# Reshaping a nanobody against UPF0102 protein FM114_07000

Our starting design was a nanobody modelled against FM114_07000, a UPF0102 protein from Actinomycetes. It sat against a helix of the target, with CDR2 at the helix's end and CDR3 reaching toward a neighbouring strand. All the structures and binding effects here were model predictions, and experiments might tell a different story.

The target sequence: MDTRTPTRSHDQRVGRLGEDLADAHLRGLGWQIIERNWRCREGELDIIARDPDPASRGTLVFVEVKYRSGLGFGDPLEAVTRAKVAKLRQLGLTWLRQQRDRGRPPLTEDIRIDAIGVLRRAGQPHEVTHVRGITR

The starting nanobody: EVQLAESGGGLVEPGGSLRLSCAASGRTSSIVGMGWGRQAPGKQRELVATINNRGRIYYVDSVKGRFTISRDNAKNTVYLQMNSLKPEDTAVYYCNAVSRRSRDTYTQSWGQGTQVTVSS

Folding the sequences together gives this model.
Amino acid sequence: MDTRTPTRSHDQRVGRLGEDLADAHLRGLGWQIIERNWRCREGELDIIARDPDPASRGTLVFVEVKYRSGLGFGDPLEAVTRAKVAKLRQLGLTWLRQQRDRGRPPLTEDIRIDAIGVLRRAGQPHEVTHVRGITR
Amino acid sequence: EVQLAESGGGLVEPGGSLRLSCAASGRTSSIVGMGWGRQAPGKQRELVATINNRGRIYYVDSVKGRFTISRDNAKNTVYLQMNSLKPEDTAVYYCNAVSRRSRDTYTQSWGQGTQVTVSS
């Protein structure tokens, strides 16, 4: 029987609130959401989406979402390190292999990793910052 | 800055209709998409419908065929026509806008909300 503390479930729920706002942002841009909260043994991907940008044939985008409330934690995107980007790339390749193994080859060969930071401030509109192509 | 003002909420019987409006003001030229979310008591806010500046539309499955989103670009106004309303549609409805801040950076704004109540 799982007796884990409510604290872990609470942290996951807070992250989900940030993901819901990121999802709304991406759909507002006209992107297609393919999958959320995909997991494997090595980790997880927050949002997998397709960017139908007319300047390309569409791009498969793995989106990392960071949520912060209040001003004491700084820019949410500061937590997206080079090591985290490398991990996200490895997870993205695993997801792609699983899609091929399931007879669902990708519609496009172009992939990208994006980050979305969500900052909630009391009494103010949510601040959502979307940075495309976090490869540094 | 983009400011959003919702109107059109109210009390309606099941099966009835309402039309919500959301007027955008401020830096409206930066808006790349608008839409509606809703939040029922005790539940998380969910996205309902969106329309981007190229006319691409999204609806959550629970409202497809009943709700229609449209936009009047000359007035910077988005509408949500809600038909065949059900008690489950009872919620505060919030207008949403996605705006470009820079070449690679966007922001998101939400309005204050308008109450929709569907009850006998």

Numbering ran sequentially along each chain, with no antibody scheme. In the binder's CDR2, T50, N52 and R56 hydrogen-bonded to the backbone of target R27, L29 and G30, respectively. In CDR3, V98 and Y106 lay against target H25 and L29, and R101 formed a salt bridge with target E127. Binder framework residues Q44 and L47 also touched the target.

Each variant was built on, and compared with, the best design so far, which I'll call the template.

## T50G

Binder T50 rested against target R27 and G28 and hydrogen-bonded to the R27 backbone. Following T50G, the complex showed severely impaired predicted binding. The variant had no reliable placement on the target. Glycine removes the side chain and loosens the backbone, and either could have unsettled CDR2. We kept threonine.

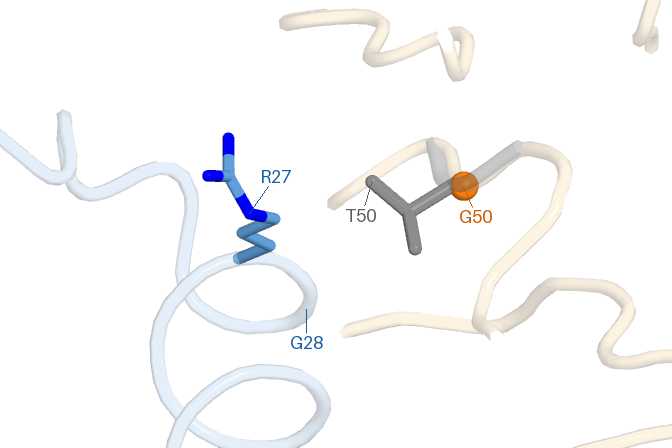
T50G laid onto the earlier pose beside target R27 and G28, with the old side chain in gray, the new residue in orange and target residues in blue. Only one of the repeated predictions is pictured each time, with dashes for its possible hydrogen bonds; a bond that most other predictions lack is treated as absent in the text.

## Y106P

In CDR3, binder Y106 lay across target H25, L29 and H130, spanning helix and strand. With Y106P, the predicted affinity fell sharply. Again, no dependable pose emerged. Proline lacks both the broad ring and a backbone NH, so it may have disrupted packing and loop shape together. Tyrosine stayed.

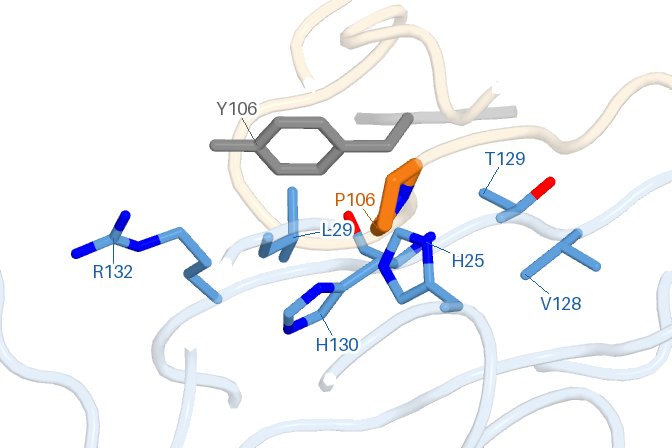
Y106P laid onto the earlier pose, near target H25, L29, H130 and R132.

## G33V

Let's talk about G33V, in CDR1, where the binder's glycine only grazed target G28. The swap hurt predicted binding.

The valine did pack against target G28 and L29, and binder Q108 and W110 gained hydrogen bonds to target H25 and the H126 backbone. But binder L47 and T50 lost their hold on target R27. The added bulk probably shifted the binder on the helix, so the template kept its glycine.

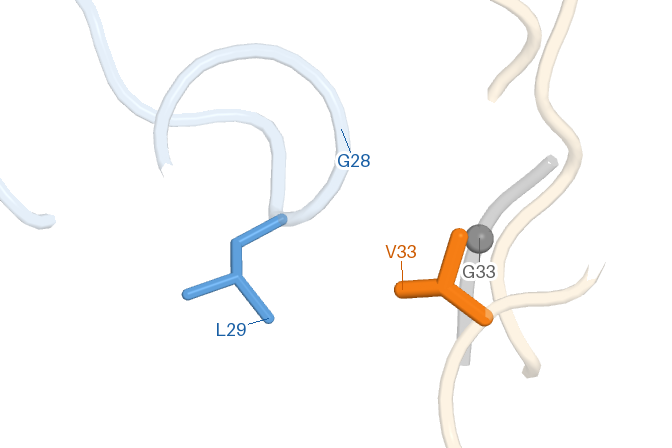
G33V beside target G28 and L29.

## V32P

Next door, binder V32 brushed target G28 and L29. The predictions for V32P suggested better binding. Proline settled against L29, and binder N52 gained packing on target G30. Its rigid ring may have steadied CDR1 while presenting a compact, nonpolar surface to the leucine. This variant became the template.

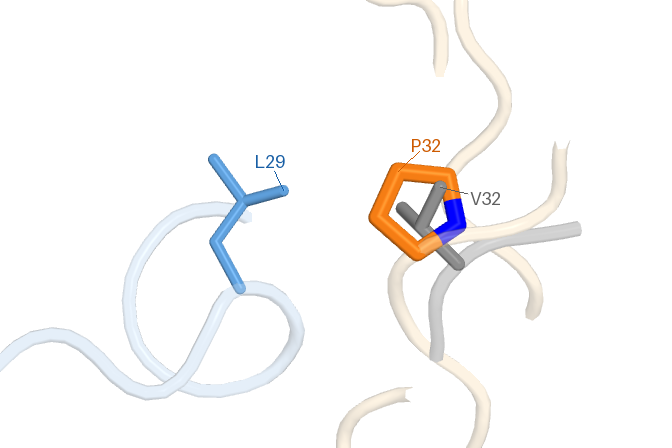
V32P beside target L29.

## Y58F+Q108L

Binder Y58, in CDR2, leaned on target R27. Binder Q108, in CDR3, now packed on target V128 and shared a backbone hydrogen bond with it. Upon Y58F+Q108L, the complex was predicted to form more readily.

Phenylalanine kept the R27 contact, while leucine kept both V128 interactions and added packing on target H25. A nonpolar side chain plausibly suited that spot between helix and strand, although we couldn't divide the credit between the swaps. Both went into the template.

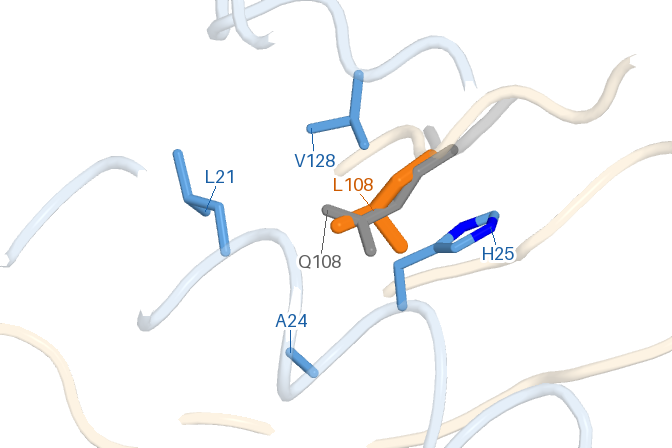
Q108L among target L21, A24, H25 and V128.

## L108M

The binder's new L108 touched target H25 and V128. Following L108M, the complex showed improved predicted binding. Methionine preserved those contacts and the backbone bond, and also reached target L21. Its longer, unbranched chain probably fitted further along this largely hydrophobic patch. We carried M108 forward.

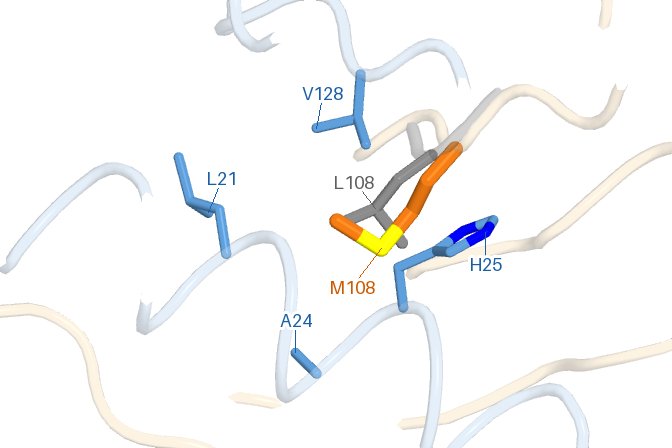
L108M among target L21, A24, H25 and V128.

## F58D

Binder F58 lay against the side chain of target R27. With F58D, the predicted affinity dropped steeply.

Yet the aspartate formed a salt bridge with R27. An exposed charge pair competes with water and often gains little, whereas an aromatic face can cover an arginine's flat tip and aliphatic stem. That coverage was apparently worth more, and F58 remained.

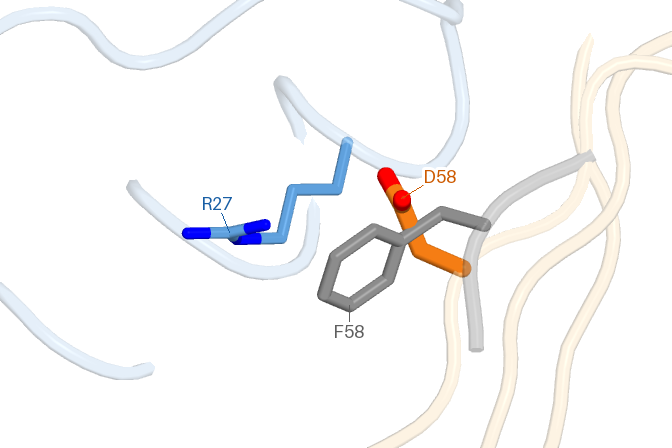
F58D beside target R27.

## N52L+Y106L

Now consider N52L+Y106L. Binder N52 hydrogen-bonded to the target L29 backbone and packed on L29 and G30. Binder Y106 by now touched target H25, L29, H130 and R132, with a backbone bond to H130.

The pair badly hurt predicted binding, and the binder's position became uncertain. Leucine could supply neither asparagine's side-chain hydrogen bond nor tyrosine's flat face. Either loss might have been responsible, and we kept neither swap.

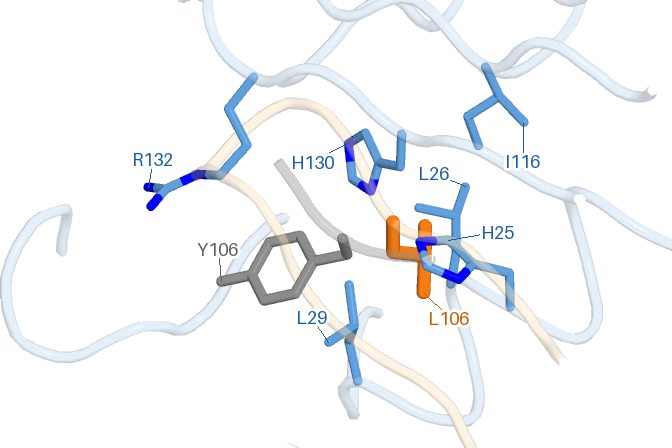
Y106L laid onto the earlier pose, near target H25, L26, L29, I116, H130 and R132.

## N52F+Y106D

This variant changed the same binder residues, N52 at the helix's end and Y106 between helix and strand. The calculation for N52F+Y106D suggested far poorer binding, with no trustworthy pose. Phenylalanine put bulk in place of a polar contact, and aspartate brought charge toward target L29. Both were plausible problems, but we couldn't separate them. The template stood.

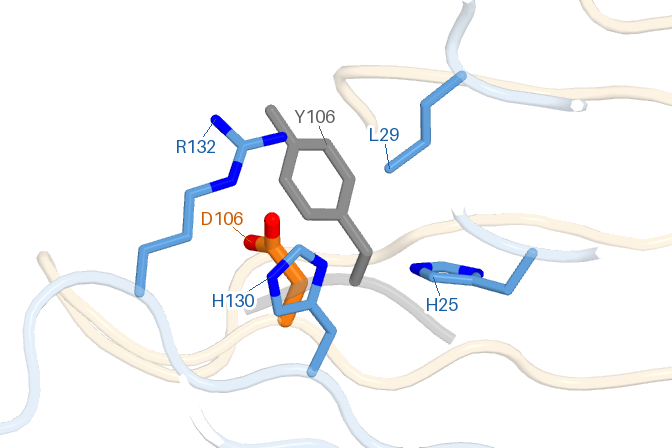
Y106D with target H25, L29, H130 and R132.

## R54K

Binder R54, in CDR2, by now only skimmed the target's loop residue P54. Upon R54K, the complex was predicted to form about as readily. Lysine made no lasting contact, suggesting that this position lay at the fringe of the interface. We stayed with arginine.

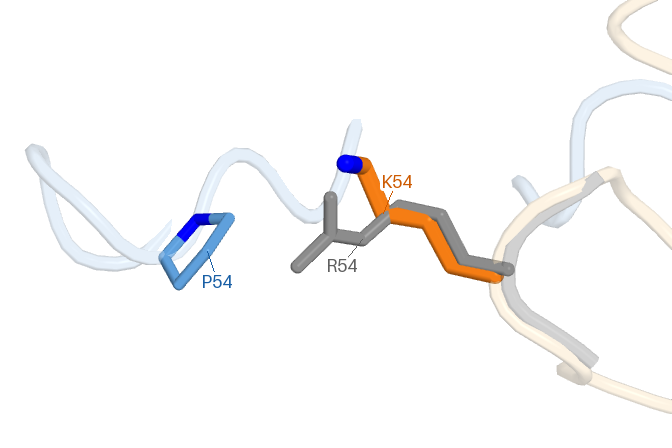
R54K near target P54.

## P32N+F58W

Binder P32 rested on target L29, and binder F58 on target R27. Following P32N+F58W, the complex showed greatly impaired predicted binding.

Both new residues still touched their partners, but binder Y106 lost its packing on L29. A less rigid CDR1 or the larger ring at 58 could have nudged the binder, though the contacts didn't establish which. Neither swap was retained.

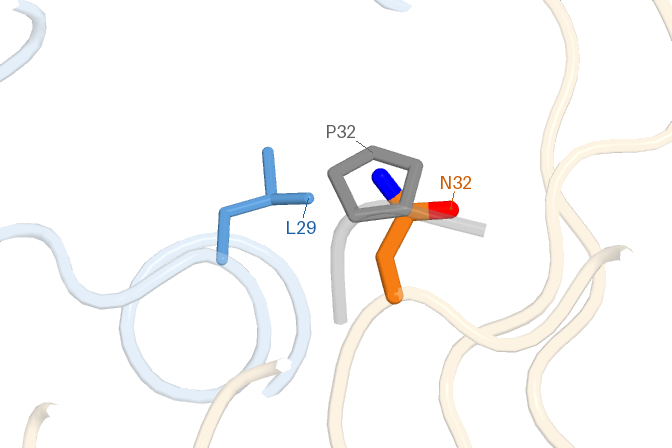
P32N beside target L29.

## D104L+Y106I

Binder D104, in CDR3, made a backbone bond with target R132 and a salt bridge with target R136. Nearby, binder Y106 covered target H25, L29, H130 and R132. With D104L+Y106I, the predicted affinity fell a long way.

Leucine kept the backbone bond but lost the salt bridge, while isoleucine touched the same residues as tyrosine. The missing charge may have mattered, or isoleucine may have filled the space less well. The template kept both original residues.

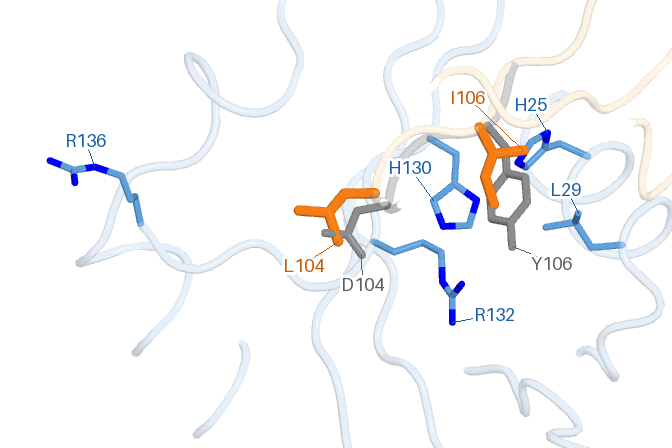
D104L+Y106I with target H25, L29, H130, R132 and R136.

## T50A

Let's return to binder T50, with its packing on target R27 and G28 and its bond to the R27 backbone. T50A left predicted binding essentially unchanged.

Alanine made only faint contact and lacked the hydrogen bond, so that bond appeared dispensable. Glycine's trouble had more likely come from flexibility, or from having no side chain at all. Threonine stayed in the template.

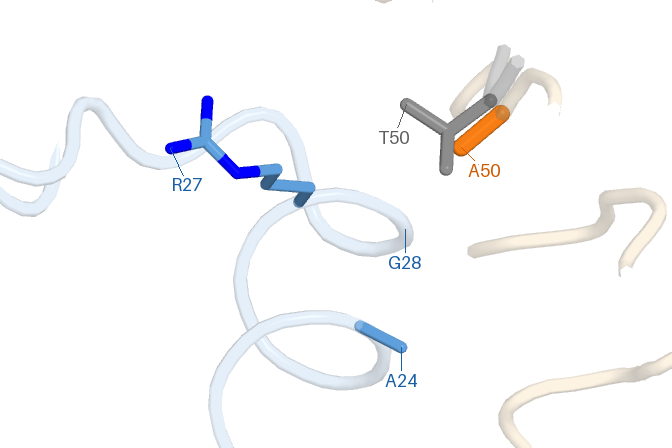
T50A beside target A24, R27 and G28.

## T107S

Binder T107 packed against T129 on the target's strand. Modelling T107S suggested much the same binding. Serine gave up that contact and just grazed target H25 and V128, while binder M108 picked up target A24. These small changes may have balanced out, and we kept T107.

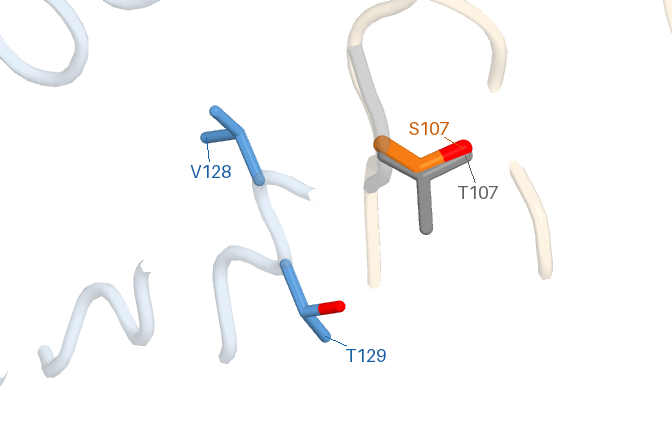
T107S beside target V128 and T129.

## R56T

Binder R56 lay against target G30 and hydrogen-bonded to its backbone. Upon R56T, the complex was expected to form about as readily. Threonine kept the packing without the bond, so neither that bond nor the positive charge seemed essential. The template was unchanged.

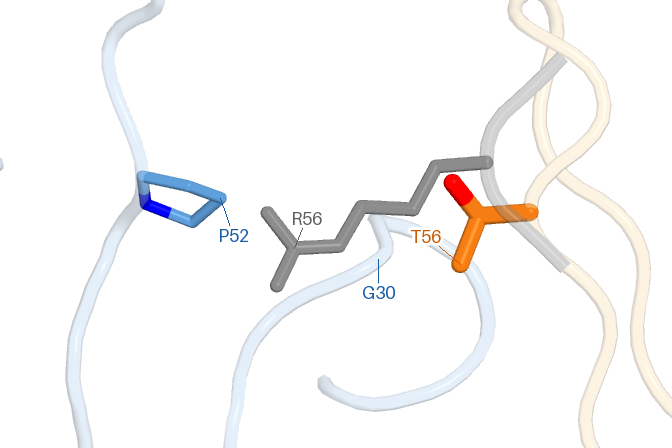
R56T near target G30 and P52.

## Y106V

Here binder Y106, still spanning target H25, L29, H130 and R132, was swapped on its own. Following Y106V, the complex showed much weaker predicted binding.

Valine retained only the packing and backbone bond with H130. Elsewhere, binder P32 lost target L29, and binder N52 lost target G30. Valine was probably too short to bridge strand and helix, and the effect seemed to spread to the other loops. We kept tyrosine.

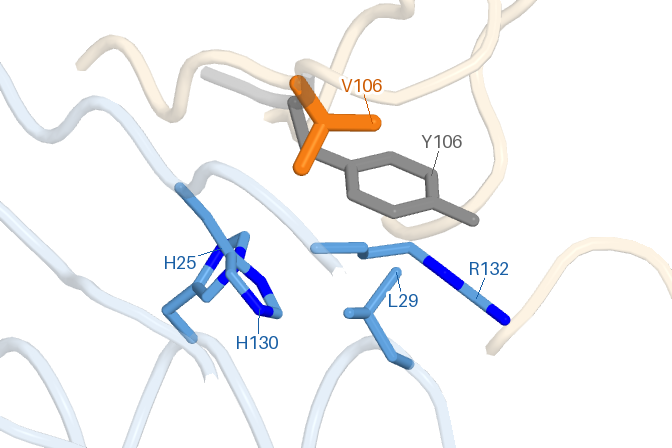
Y106V with target H25, L29, H130 and R132.

## The design with V32P+Y58F+Q108M

The best design overall carried these three swaps. It was predicted to bind far better than the starting nanobody, with a confidently modelled interface.

Its sequence: EVQLAESGGGLVEPGGSLRLSCAASGRTSSIPGMGWGRQAPGKQRELVATINNRGRIFYVDSVKGRFTISRDNAKNTVYLQMNSLKPEDTAVYYCNAVSRRSRDTYTMSWGQGTQVTVSS

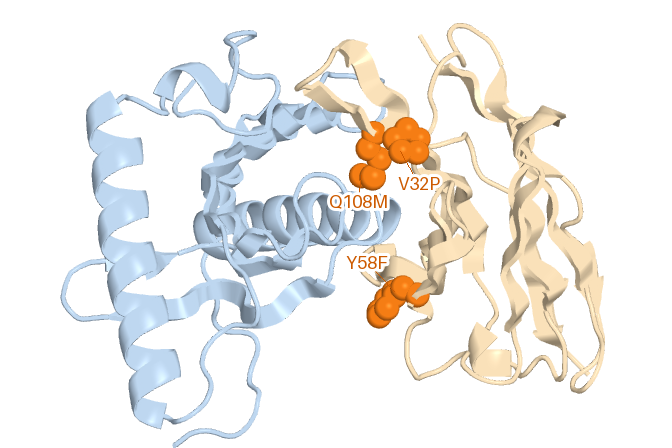
The final complex, with the target in pale blue, the binder in pale orange and the side chains that differ from the start as orange spheres.

## What this target wanted from a binder

The predictions favored a binder that covered the target helix from L21 to L29 while pairing its CDR3 backbone with target V128, H130 and R132. Tyrosine at binder 106 joined those surfaces, and every variant replacing it fared far worse, alone or in combination. At binder 108, methionine's long nonpolar chain suited the patch of target L21, H25 and V128.

Toward the helix's end, they favored proline at binder 32 against target L29, glycine at 33, and phenylalanine at 58 against target R27. Binder N52 and D104 looked worth keeping for their polar contacts, though neither was tested alone. Binder 50 accepted threonine or alanine, and positions 54, 56 and 107 each tolerated the swap tried.

The changes to avoid, by these predictions, were glycine at 50, added bulk at 33, loss of the ring at 106, and trading aromatic packing at 58 for a salt bridge.